Designing a minibinder against a Syntrophaceae carrier domain

We start with a helical minibinder of 72 residues: PSELERIIAAVEGNVARFERQVADPGADRAKLAQQISILIDYIKKHYRKAGNKSPELKALLRKAEALLKKVQ

Its target is a carrier domain-containing protein from Syntrophaceae, or possibly one domain of it: MNETILTTIKGGIMDLFPDVGKIPITPQMRLGDIPDYDSMAAVNLQVFLEERFPLKVSLDMLTEDMTLGELIEYIGRYVKNN

Predicted complex (target, then binder):
């Protein structure tokens, strides 16, 4: 579950943020580690997540301090229960 | 493409998506209003960085502002 979700998220992040490919994309990576992560970046990420996963993601959740591990865990709980 | 051209293309894509979403009666209008407001601030920022000269960003800003008014 987490491996498939991680792979999907990695692909999306690399597409949305090409410069991120210069750092390791791991569960410990924070959204704020993405170069130039701003409110518009959060909107683009929200759109991507809601298109790929049938869940709702608030912008309040997609803060600079959110890690990929936390995001993957949230998605995994939703996908497992639906 | 130049940085400005990339910004314009990204904004165009977002405006087109918001146009479709605003037209959808099932859309979450509060979420759209928040997203469109963020886009408006982003366009204004890049319009200023381009010296207040980009007719493309000015036109896109007008479109985004109209969409916000329509969804509110």

All structures and binding effects here are model predictions, and experiments could show something different.

The binder sits mainly on its second helix. Its I38 rests against target S39, M40 and V43, while its L39 and Y42 also meet M40. Binder Q35 touches target V43 and hydrogen-bonds to Q46, binder Q34 leans on target L59, and binder K31 forms a salt bridge with target E50. From helix 1, R17 lies against target V47. Each candidate is built from, and compared with, the best design so far: the parent.

1. Suppose we introduce R17Q, K31E and Y42F: what happens to binding? Predicted binding falls sharply, and the parent stays. No reliable pose emerges, so we can only infer why. Glutamate at binder position 31 would face the like charge of target E50, though shortening R17 or removing Y42's hydroxyl could also contribute.

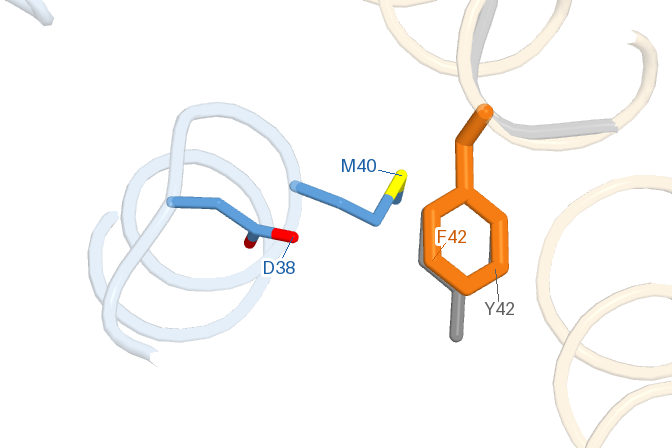
Y42F, overlaid on the parent's pose near target D38 and M40, with the old side chain gray, the new orange and target residues blue. Throughout, dashed lines are the polar contacts of just the one model drawn; the description keeps to bonds found in a majority of the models.

2. Would a candidate with L39F and Y42M bind better or worse than the parent? Far worse, by prediction, and its placement is uncertain. Both original side chains touch target M40, so enlarging one while removing the other's ring may spoil the fit around that methionine.

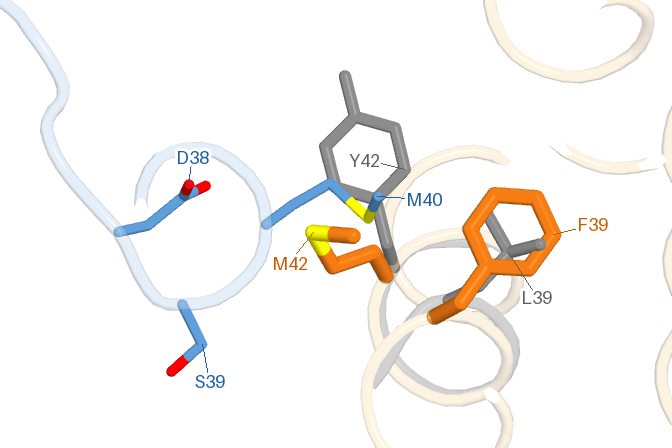
Y42M and L39F, overlaid on the parent's pose beside target D38, S39 and M40.

3. How do R17Q and I38F alter recognition of the target? Modelled recognition worsens greatly, leaving no dependable pose. Binder I38 nestles against target S39, M40 and V43, where a rigid aromatic ring may be too bulky, but we cannot separate its effect from that of R17Q.

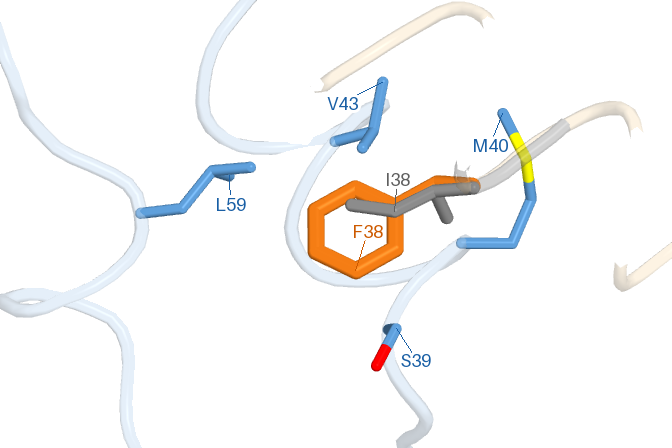
I38F, overlaid on the parent's pose among target S39, M40, V43 and L59.

4. Would R17Q with K45S mature affinity? No, predicted affinity erodes badly, and the docking becomes unclear. Binder K45 only grazes target D38, whereas R17 lies against target V47. Every candidate carrying R17Q has fared poorly, which suggests the long arginine matters, although that change never appears alone.

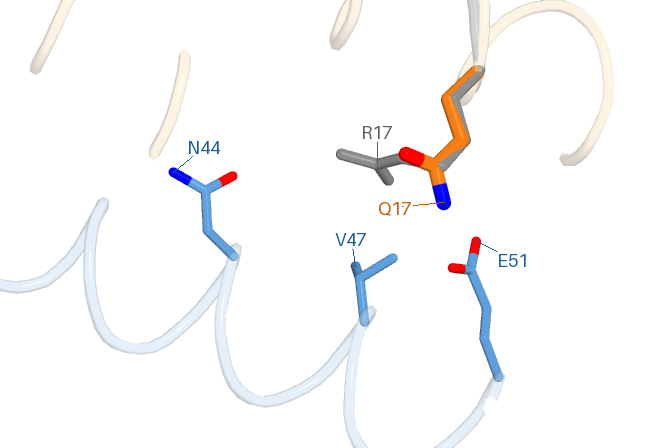
R17Q, overlaid on the parent's pose near target N44, V47 and E51.

5. What happens if we introduce N14F, I38L and K45R? Computed binding drops steeply. In the parent, N14 merely brushes target M40 and N44, and K45 is similarly peripheral. Leucine's different branching might disturb the closer fit at binder position 38, but without a trustworthy pose that remains a guess.

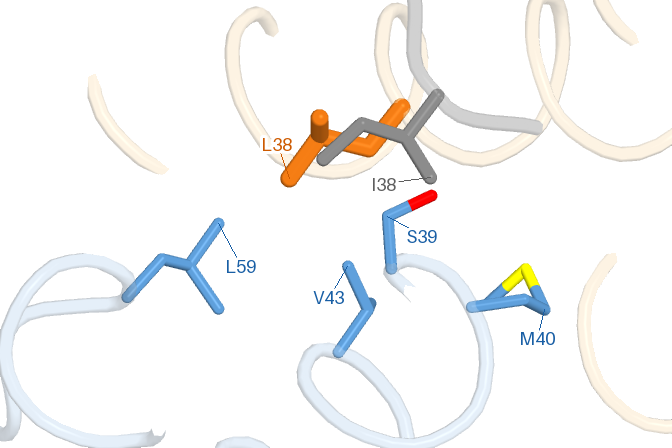
I38L with target S39, M40, V43 and L59.

6. Would K31Q and Q35W bind better or worse together? Worse than the parent, the model predicts. Binder W35 still meets target V43 and hydrogen-bonds to Q46, and it also reaches V47. Binder Q31, however, loses the salt bridge to target E50 and only skims Q46 and K56. The added packing apparently fails to compensate, or the large ring may hinder its neighbour.

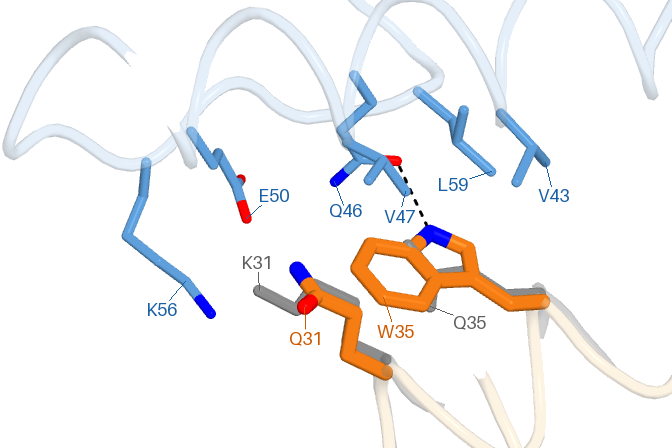
Q35W and K31Q with target V43, Q46, V47, E50, K56 and L59.

7. How does recognition respond to Q35V and K45E? It is predicted to deteriorate greatly, with no convincing pose. Valine's side chain cannot replace glutamine's hydrogen bond to target Q46, and binder E45 would bring negative charge near target D38. Either could be costly.

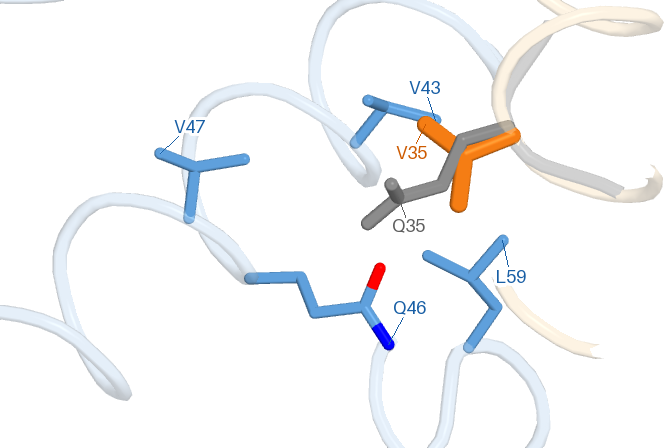
Q35V, overlaid on the parent's pose near target V43, Q46, V47 and L59.

8. Do K31Y, Q35L and I38L count as affinity-maturing changes? No, expected affinity falls a long way, and the starting design remains the parent. The new contacts cannot be read reliably. These side chains would give up the salt bridge to target E50 and the hydrogen bond from binder position 35, so extra hydrophobic surface may be a poor substitute for polar partners.

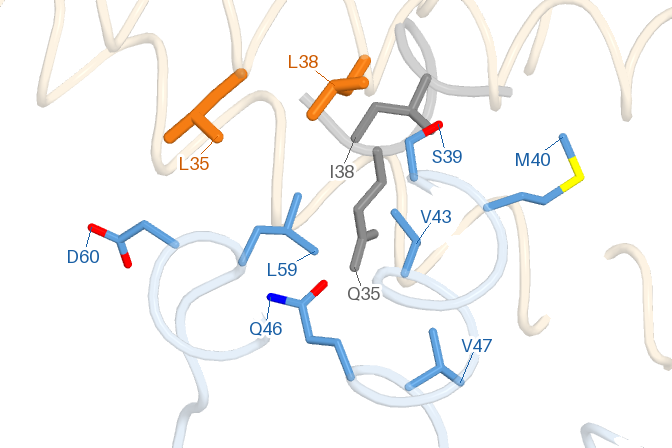
I38L and Q35L with target residues including M40, V43, Q46 and L59.

9. Say we introduce G13K and K31Q: where does binding go? Predicted binding increases, and this becomes the parent. Binder Q31 trades the salt bridge for hydrogen bonds to target Q46 and E50, which it did not make alongside W35. Its amide can both donate and accept, plausibly suiting this polar patch. Binder position 13 makes no lasting contact either way, though replacing glycine may steady helix 1.

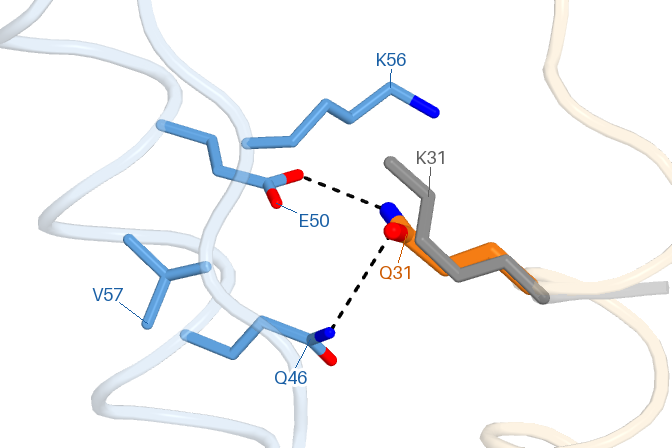
K31Q with target Q46, E50, K56 and V57.

10. Would N14D, R17I and L39F bind better or worse than this parent? Much worse in the model, with no settled placement. The changes make helix 1 more negative near a target helix bearing E50 and E51, shorten the side chain touching target V47, and add bulk beside target M40. Any of these might be responsible.

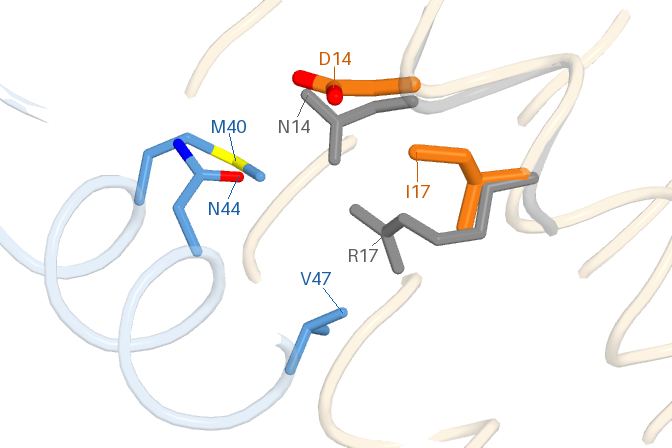
N14D and R17I, overlaid on the parent's pose near target M40, N44 and V47.

11. What do R17Y and K58L do to recognition? Computed recognition becomes far worse. Binder Y17 still touches target V47, adds E51 and hydrogen-bonds to E50, while position 58 stays off the interface. Binder R20 gains a salt bridge to target E51, but binder D28, in a loop, loses one to target K56. The ring may shift how the binder sits; evidently new contacts need not mean improvement.

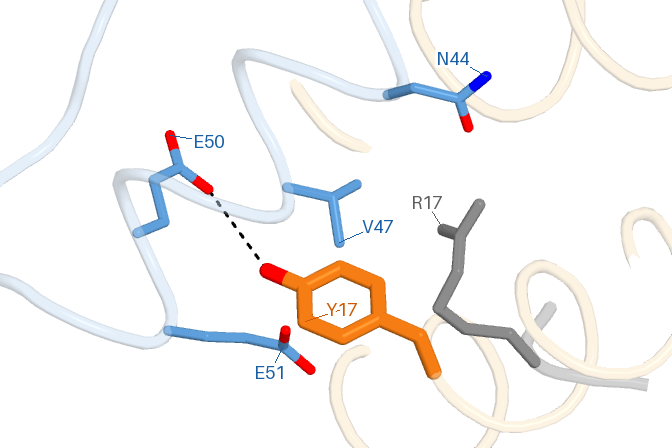
R17Y with target N44, V47, E50 and E51.

12. Would I7V with A10L mature affinity? Yes, predicted affinity rises, and both changes carry forward. Neither helix 1 position had a steady contact, and now L10 lightly touches target M40 and N44. Binder N14 also settles against target M40, and binder Q31 gains a hydrogen bond to target K56. The benefit may be indirect, through better seating of the helices.

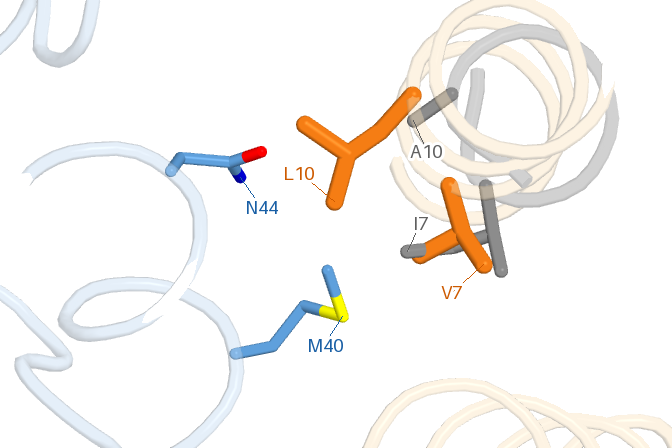
A10L and I7V with target M40 and N44.

13. What happens to binding with N14F, R48K and E65K? It increases in the prediction, giving us a new parent. Binder N14 touched target M40 and hydrogen-bonded to N44; F14 gives up that bond but spreads across M40, N44 and V47. Binder R17 also gains a salt bridge to target E51. Positions 48 and 65 make no steady contact, so the ring covering hydrophobic surface is the likeliest cause, though it is not isolated. Recall that N14F also appeared in the unsuccessful fifth candidate, with different companions and a different parent.

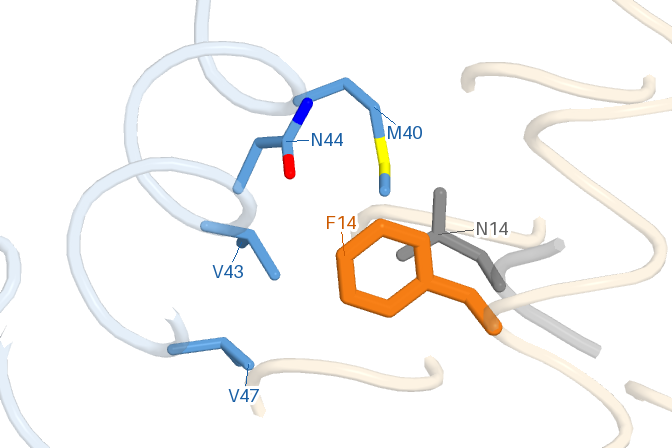
N14F with target M40, V43, N44 and V47.

14. Would A59E with K69E bind better or worse? Neither: predicted binding is about the same, and the parent stays. Both positions lie on the binder's third helix and engage the target neither before nor after, which probably explains why the added negative charge matters little.

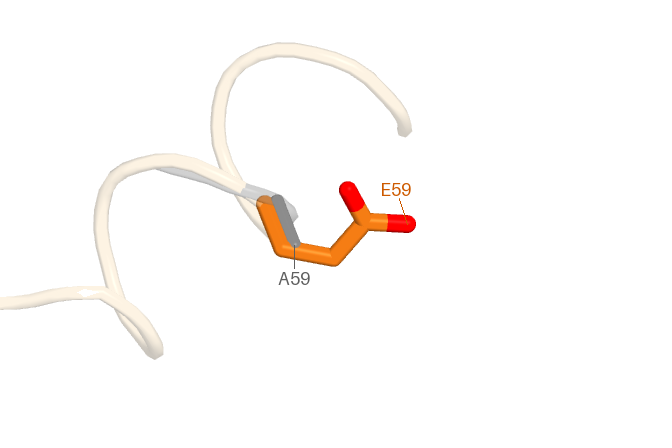
A59E, with no target residue close enough to draw.

15. How do F14N and R17Y alter recognition? Modelled recognition worsens sharply. Binder N14 recovers its hydrogen bond to target N44 but loses the ring's broad packing. Binder Y17 touches target V47 and E51 and hydrogen-bonds to E50, without arginine's salt bridge. Binder L10, F18 and R20 gain contacts with target N44, V47 and E51 respectively, yet binder Q35 leaves target V43. As in the other R17Y candidate, binder D28 loses target K56, suggesting that tyrosine unsettles the wider interface.

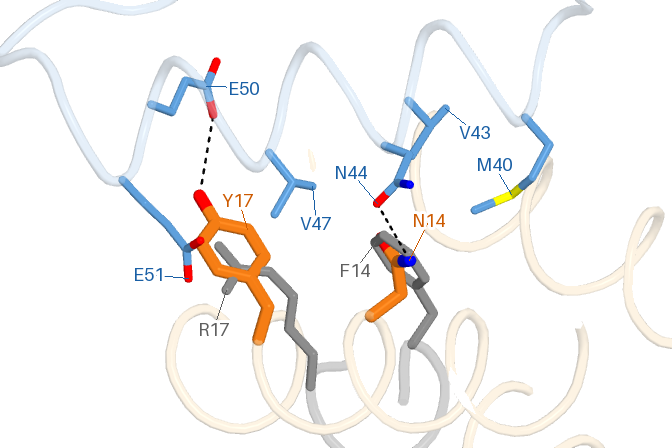
F14N and R17Y with target M40, V43, N44, V47, E50 and E51.

16. Are A30E and V71A affinity-maturing changes? No, computed affinity stays roughly flat, so neither is kept. Binder position 30 on helix 2 and position 71 on helix 3 have no persistent target contact with either side chain, consistent with the lack of effect.

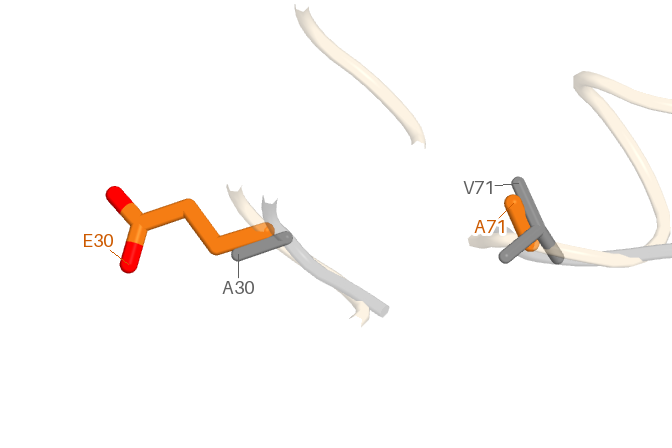
A30E and V71A, with no target residue close enough to draw.

The best design is the thirteenth candidate, carrying I7V, A10L, G13K, N14F, K31Q, R48K and E65K. Its interface is confidently modelled, and it is predicted to bind far better than the start: PSELERVIALVEKFVARFERQVADPGADRAQLAQQISILIDYIKKHYKKAGNKSPELKALLRKAKALLKKVQ

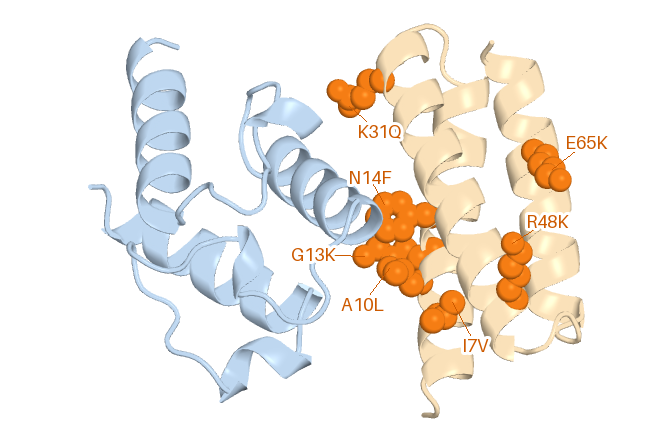
The final complex, with the target pale blue, the binder pale orange and side chains that differ from the start as orange spheres.

So what does this target want? The predictions favor hydrophobic cover over its M40, V43 and V47, supplied by an aromatic ring at binder position 14 together with I38, L39 and Y42, with L10 at the edge. Binder Q34 adds packing against target L59.

Around that patch, they favor polar partners. A long, positive R17 on the binder spans target V47 and E51, and an acidic D28 pairs with target K56. Glutamine at binder position 31 hydrogen-bonds to target E50 and K56, and glutamine at 35 to target Q46.

The predictions disfavor candidates that replace binder R17 or Q35, reshape I38, L39 or Y42, or put acidic side chains near target D38 or E50. Because changes always came in groups, these are warnings about combinations more than verdicts on single residues. The favored pattern preserves the packing of helix 2 and extends the hydrophobic surface from helix 1, while keeping the polar rim paired.